# Mutating a minibinder against a DUF1400 domain-containing protein

The target is a DUF1400 domain-containing protein from Cyanophyceae.

Target sequence: MLKRLSPWLLALALPVGALFTPPVKAANVVSLTYGPFQRSFPLSELEEFVSTQEATGQLRALMRLVPKDSQAKLLELLSMRLPFNVVQTDQILASPIGKDLLKQFSQVTIRRDQAGEVALRGAMLTAAASPEGLSVMSFLKNYPGETINLDLRKLNQMLKKQDGIMSMFGKLRP

Starting binder sequence: GLSKKEKKELLKEFRKILKYLMDEYLKRKKKPLKHPSTKLDQFINFLAKIFSVDQMEQFIRFSEVMFEIMLEDV

Here is the predicted structure of the unmutated complex.
């Protein structure tokens, strides 16, 4: 009875199996949006900048607009590893202040699926569990979606006293 | 964006917050609060439980550098 198995069914099974690739793709492009203006660069150029201390490609064009002092600080930030394991990271993010921070930072990221907080939390935990540990680079590499898209206007708003981190802590001072 | 004066004032205020956080962390490291009432007291008490002094210093440094970078984008 197995002799009647159609070769056509076997031919269909092969391409279906090839199409069953995991849909999960970590971010490989960073996009910065300011109103109608948008600039992007491959995450690999940021990795190269960390390793060689030289910006290349699309990142180089952006870095020409950045003062040298700010470039050095960016390099310092990107090179930092936070010495927190995945348990400590989870405990911080689950705290009342951590939840408020996730909410505020989720408003800075542009997404179509409204999963901003979940995406940030997942990226943080996956990065903290990775062999390289928690860093800006490991966070970006583990951010779900092809592009991490940052709204710089909303970032400004978050930094101002009315909406941002400063207002969250400002209630402790007269 | 923000003016140069506004950036300077925001950074100054953030450094005061970080100094307060570090000072309170050191107090809680020595003598933890049994019943922290505010969100911030709960957070500081929690940090005192899970972070060594070195980890807390790294956290403070990272926060300061990140804030400085975020201000430069504006």
């Amino acid at each position: 009875m197995l002799k009647r198995l159609s070769p056509w069914l076997l031919a269909l099974a092969l391409p279906v199996g090839a199409l069953f690739t995991p849909p999960v793709k970590a971010a490989n492009v960073v996009s910065l949006t300011y109103g109608p203006f948008q600039r992007s660069f491959p995450l690999s150029e940021l990795e190269e900048f960390v390793s060689t201390q030289e910006a290349t490609g699309q990142l180089r064009a952006l870095m020409r607009l950045v003062p040298k002092d700010s470039q050095a600080k960016l390099l310092e930030l990107l090179s930092m590893r936070l010495p927190f394991n995945v348990v400590q990271t989870d405990q911080i993010l689950a705290s009342p202040i951590g939840k408020d921070l996730l909410k505020q930072f989720s408003q800075v990221t542009i997404r179509r699926d409204q999963a901003g907080e979940v995406a940030l939390r997942g990226a943080m935990l996956t990065a903290a569990a990775s062999p390289e540990g928690l860093s800006v680079m490991s966070f970006l590499k583990n951010y779900p979606g092809e592009t991490i898209n940052l709204d710089l206007r909303k970032l400004n708003q978050m930094l101002k006293k009315q909406d941002g981190i400063m207002s969250m802590f400002g209630k402790l001072r007269p | 964006g923000l003016s140069k004066k506004e950036k300077k004032e925001l950074l100054k205020e953030f450094r005061k917050i970080l100094k307060y956080l570090m000072d309170e962390y050191l107090k809680r490291k020595k003598k933890p609060l049994k019943h922290p009432s505010t969100k911030l007291d709960q957070f500081i008490n929690f940090l005192a439980k899970i972070f060594s002094v070195d980890q807390m210093e790294q956290f403070i440094r990272f926060s300061e550098v990140m804030f400085e970078i975020m201000l430069e984008d504006v």

All structures here, and every gain, loss or lack of change in binding, are computed rather than measured.

## The middle of binder helix 3

The first mutant, F62I, replaces a binder phenylalanine that nestles among target L77, M80, L82 and V136. It is predicted to weaken binding greatly, so the starting sequence remains the working design. The complex cannot be modelled reliably, leaving the new contacts unknown. Isoleucine, smaller and branched near the backbone, probably cannot fill this hydrophobic pocket as the ring does.

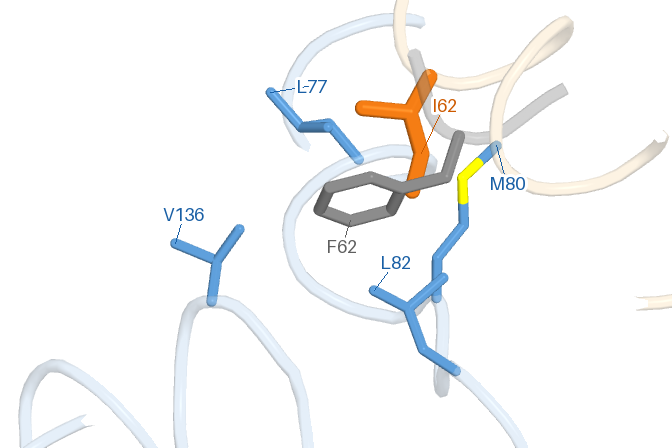
F62I, with the old side chain in gray, the new one in orange, and target L77, M80, L82 and V136 in blue. In every panel, a dashed line is a polar contact in that particular model; some don't hold up in repeat predictions, and the text doesn't count them.

F62Y keeps the ring that occupies this pocket and adds a hydroxyl. This too is predicted to weaken binding sharply, with no dependable placement of the binder. Burying a polar group without a partner is costly, and together the two mutants suggest that the pocket prefers a ring that is entirely nonpolar.

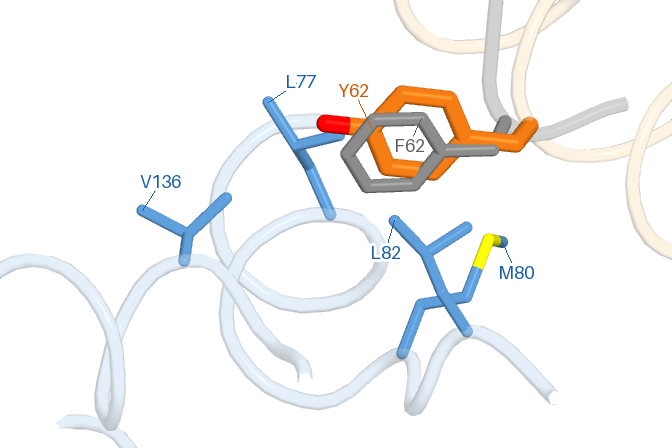
F62Y beside target L77, M80, L82 and V136.

## Helix 1 and the loop before helix 3

In binder helix 1, E13 forms a salt bridge with target R173, and E13M exchanges it for an uncharged, flexible side chain. Binding is predicted to weaken, so E13 stays. The mutant's pose is uncertain, but methionine may give up the charge pairing without supplying enough packing in return.

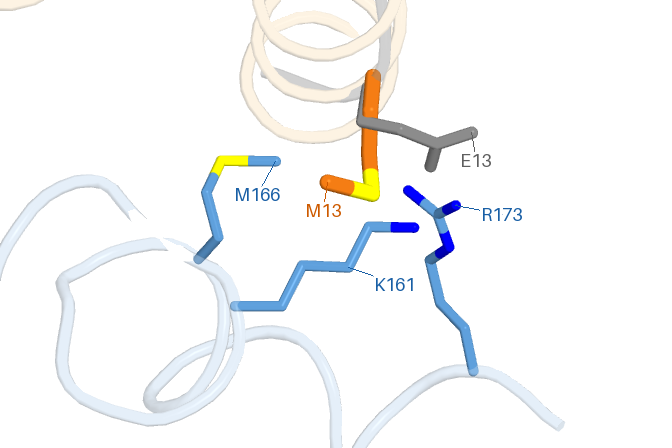
E13M laid onto the earlier design's pose, with target K161, M166 and R173.

F51Y adds a hydroxyl to a binder loop residue resting on target F84 and I92. The prediction is much weaker binding, and the mutation is dropped. No trustworthy structure emerges, though the hydroxyl could plausibly crowd these nonpolar neighbors or be left without a hydrogen bond.

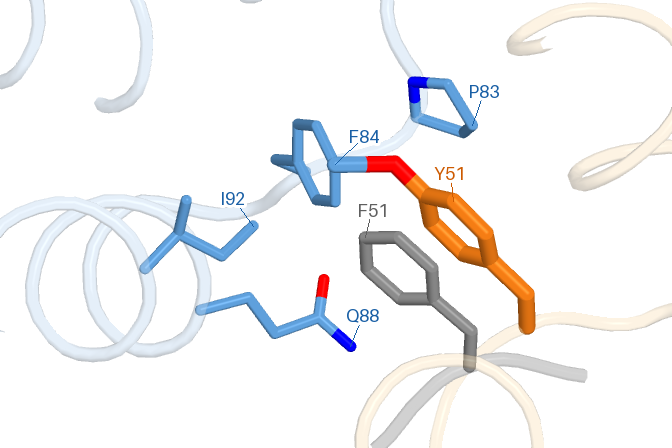
F51Y near target P83, F84, Q88 and I92.

## Helix 3 along target K73 and L77

Binder E68 lies against target K73 and forms a salt bridge with it. Reversing the charge with E68R is predicted to weaken binding severely, so the glutamate is retained. Arginine's contacts cannot be assigned with confidence, but it likely turns an attraction to the lysine into a repulsion.

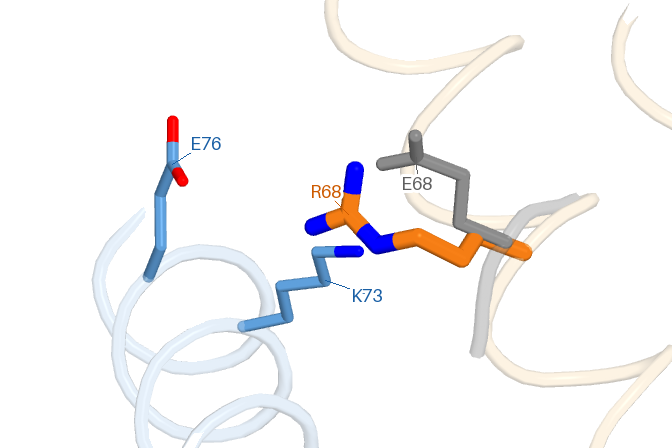
E68R superimposed on the earlier design's pose, with target K73 and E76.

One helical turn back, V65Y puts a large aromatic side chain in place of a binder valine that touches target L77. The mutant is predicted to bind far more weakly and is set aside. It yields no reliable pose; one possibility is that tyrosine needs more room than the facing helices allow.

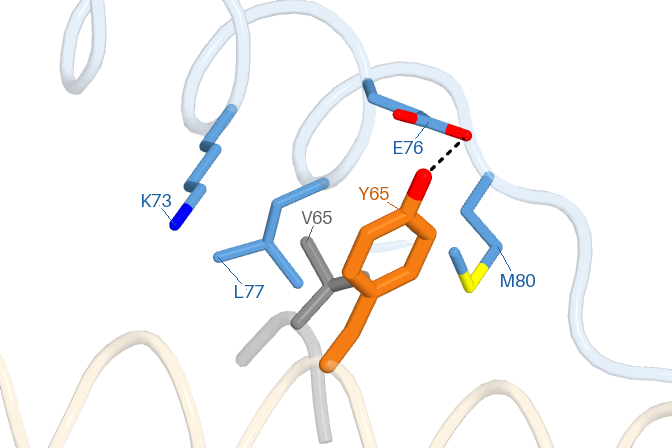
V65Y opposite target K73, E76, L77 and M80.

V65H offers a smaller, more polar ring at the same contact with target L77. Again binding is predicted to weaken greatly, and the arrangement of the complex is uncertain. Both results point to a preference for a compact, nonpolar residue, and V65 stays.

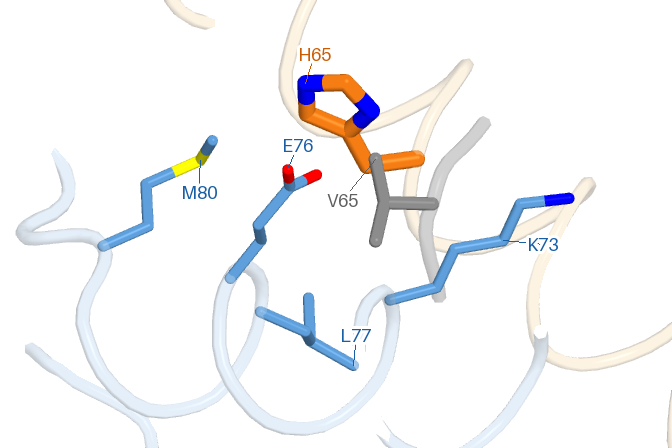
V65H opposite target K73, E76, L77 and M80.

Binder I69 sits against target K73, L74 and L77, and I69L moves its side-chain branch one carbon outward. This is predicted to strengthen binding, and the mutant becomes the working design. Leucine meets the same target residues, so the contacts alone do not explain the gain. It may fit them more comfortably, or its greater helix-forming tendency may steady helix 3.

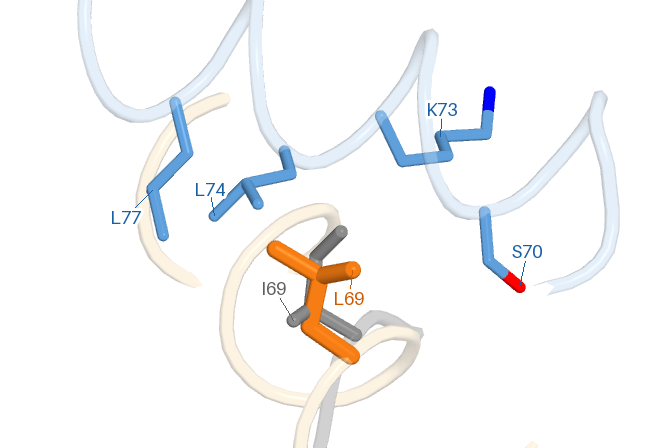
I69L among target S70, K73, L74 and L77.

## The target surface from P83 to I97

Near the start of helix 3 in the working design, Q55 touches target F84 and hydrogen-bonds to target Q88 and the backbone of P83. Q55N shortens the side chain by one carbon. Weaker binding is predicted, so Q55 is kept. Asparagine touches target P83 but makes neither hydrogen bond, probably for lack of reach. Binder K39 gains contact with target P96, but losses elsewhere include the backbone hydrogen bond from binder I50 to target Q88.

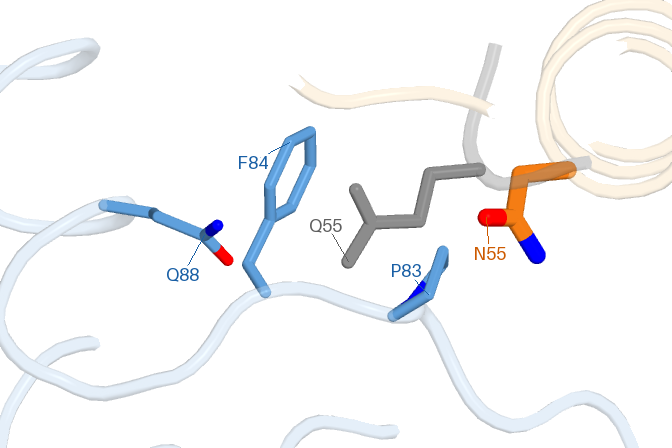
Q55N beside target P83, F84 and Q88.

In binder helix 2, F46L replaces a ring lying across target Q91 and I92 with a smaller aliphatic group. The mutation is predicted to strengthen binding greatly and joins I69L in the working design. Leucine retains only the Q91 contact, but binder K39 now lies against target P96 and I97 and forms a salt bridge with target D100. Removing bulk may let helix 2 settle better, so that the benefit appears two turns from the mutation.

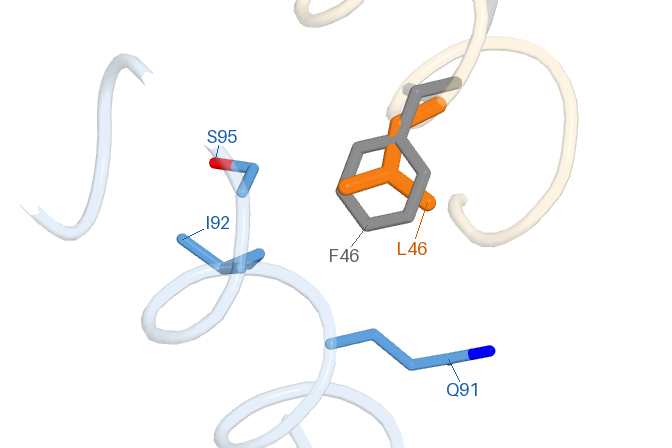
F46L facing target Q91, I92 and S95.

Q55M returns to the binder glutamine that touches target F84 and hydrogen-bonds to P83 and Q88, this time keeping a similar length without the amide. It is predicted to weaken binding and is not carried forward. Methionine contacts target P83 and F84, but the hydrogen bonds vanish, while binder Y20 and L47 lose touch with target R173 and I92, respectively. Taken with Q55N, this suggests that the position needs both glutamine's reach and its polar end.

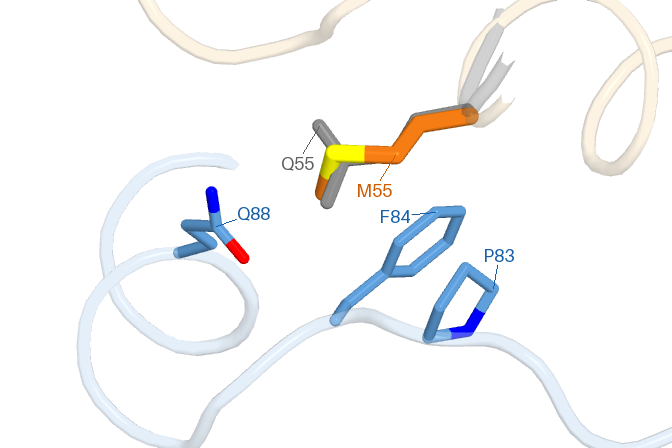
Q55M beside target P83, F84 and Q88.

Binder L40, in helix 2, spans target I97, F169 and L172. With L40I, predicted binding is essentially unchanged, and the working design keeps leucine. Isoleucine holds on to F169 and L172 but leaves I97. Elsewhere, binder F51 picks up target Q88 and binder Y20 loses target R173. These shifts may offset one another or simply matter little.

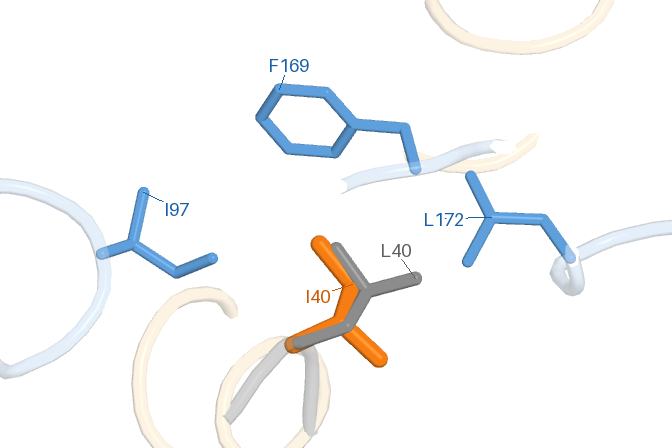
L40I with target I97, F169 and L172.

## The target's C-terminal region

At the end of binder helix 3, D73 only grazes target L152. D73L swaps its charged side chain for a hydrophobic one. Binding is predicted to strengthen, and the mutation enters the working design. The new leucine rests on target L155, which binder M70 also touches. It probably extends that hydrophobic patch where aspartate had little to offer.

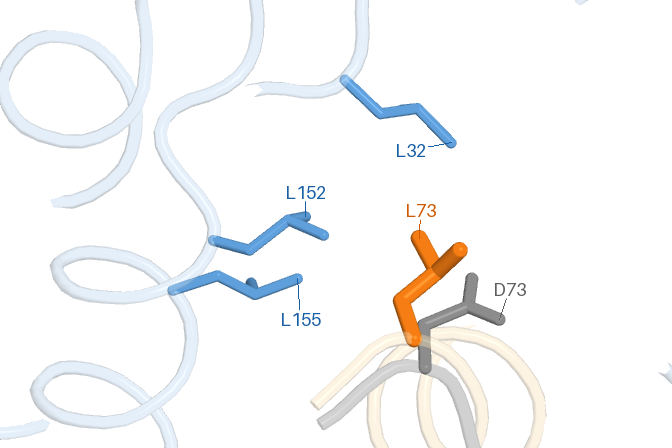
D73L near target L32, L152 and L155.

In the current working design, binder E13 merely brushes target M166 and no longer pairs with target R173. E13W introduces a tryptophan there. The predicted effect on binding is neutral, so it is not adopted. The ring meets target M166, F169, R173 and P174 and hydrogen-bonds to the backbone of target L172. However, binder F14 and I17 lose target M166, and binder L40 loses target I97, suggesting that new contacts come at the expense of existing ones.

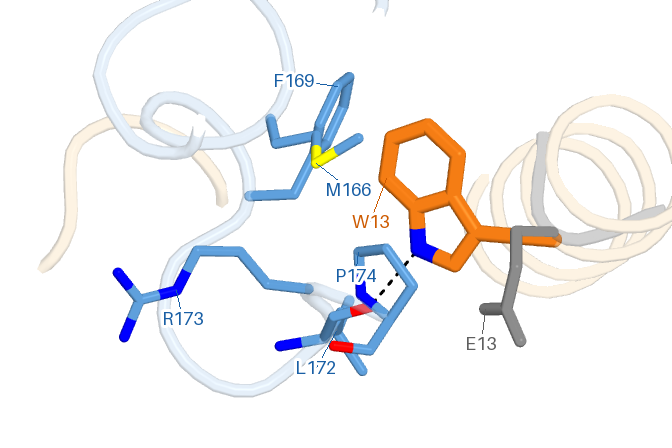
E13W with target M166, F169, L172, R173 and P174.

Also in helix 1, L10D puts a negative charge on a binder position in marginal contact with target L159 and M166. Binding is predicted to stay about the same, and L10 remains. Aspartate only skims those residues and target K161, while binder L2 parts from target K160. Position 10 seems too peripheral for this change in chemistry to count for much.

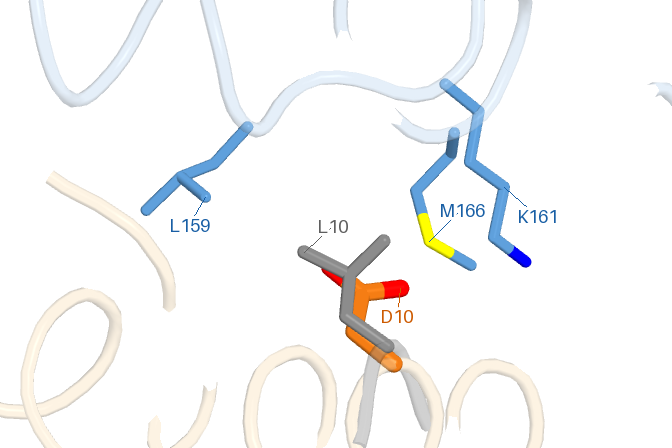
L10D near target L159, K161 and M166.

E13F tries a smaller ring than tryptophan in place of the binder glutamate that lightly touches target M166. It is predicted neither to strengthen nor to weaken binding appreciably, and E13 is kept. Phenylalanine lies against target M166, F169, L172 and R173 with no losses elsewhere, so the contacts do not account for the result. Both aromatic mutants suggest that extra packing on this stretch is worth little.

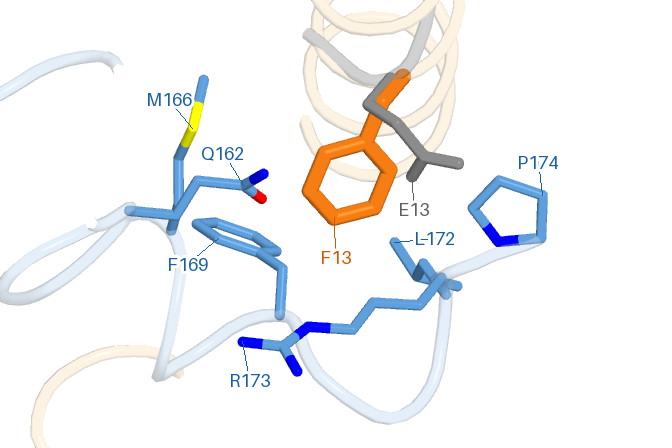
E13F with target Q162, M166, F169, L172, R173 and P174.

## Around target F84 and M80

F51L removes the aromatic ring from the binder loop position that contacts target F84 and I92. Predicted binding holds roughly level, leaving the working design as it is. Leucine keeps only F84, which binder Q55 no longer touches, but new contacts appear, including binder F59 with target L82 and binder L21 with target F169. These may compensate. Compared with F51Y, the result implies that nonpolar character matters more here than a ring.

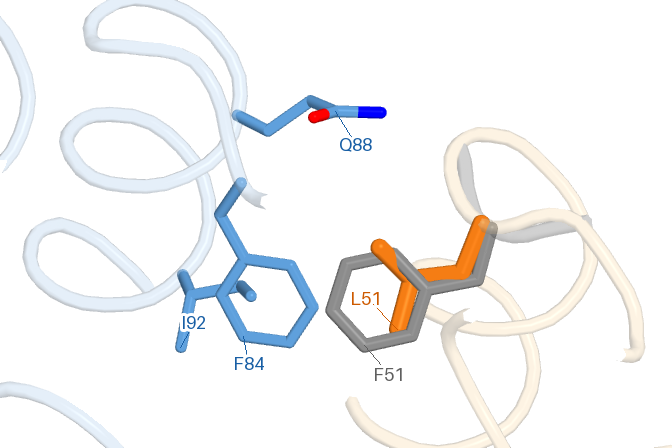
F51L beside target F84, Q88 and I92.

Binder R61, in helix 3, rests on target M80 and forms a salt bridge with target E76, but also approaches the like charge of target K73. R61K keeps the positive charge on a shorter side chain. Little change in binding is predicted, and R61 stays. Lysine still touches M80, while both the salt bridge and the close approach to K73 disappear. The lost attraction and the relieved repulsion may roughly cancel.

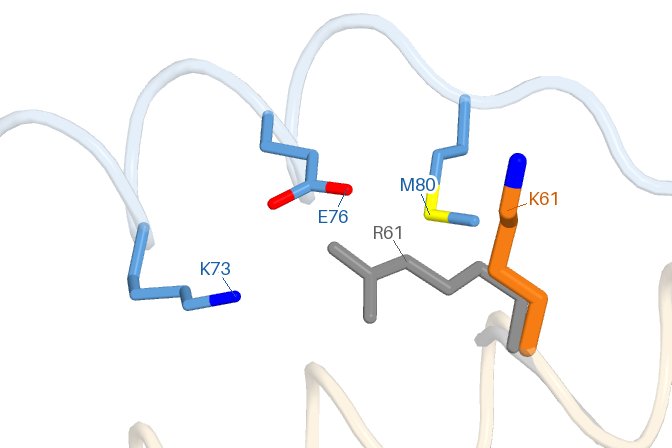
R61K facing target K73, E76 and M80.

## The whole interface

The best design overall carries I69L, F46L and D73L, which together are predicted to strengthen binding greatly over the starting design.

Final binder sequence: GLSKKEKKELLKEFRKILKYLMDEYLKRKKKPLKHPSTKLDQFINLLAKIFSVDQMEQFIRFSEVMFELMLELV

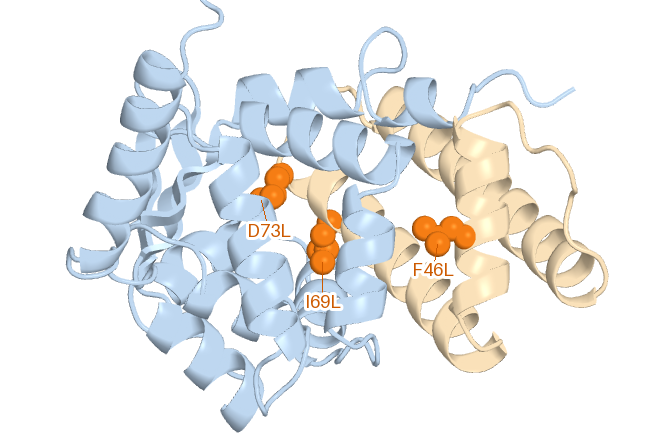
The final complex, with the target in pale blue, the binder in pale orange, and the side chains that differ from the start as orange spheres.

The predictions favor a closely fitted hydrophobic face on binder helix 3. That means phenylalanine at 62 for the pocket formed by target L77, M80, L82 and V136, a compact valine at 65, leucine at 69, and leucine at 73 to reach target L155. On helix 2, they prefer leucine to phenylalanine at 46, accompanied by a salt bridge from binder K39 to target D100. Binder position 40 accepts leucine or isoleucine, and 51 accepts phenylalanine or leucine.

Among polar contacts, they favor glutamine at binder position 55, hydrogen-bonding to target P83 and Q88, and glutamate at 68, paired with target K73. Either arginine or lysine serves at binder position 61. Position 10 tolerates aspartate, and aromatic rings at 13 add contacts without a predicted gain. The binder changes they argue against are tyrosine at 51 or 62, isoleucine at 62, tyrosine or histidine at 65, arginine at 68, a shorter or nonpolar side chain at 55, and methionine at 13 when it costs the salt bridge with target R173.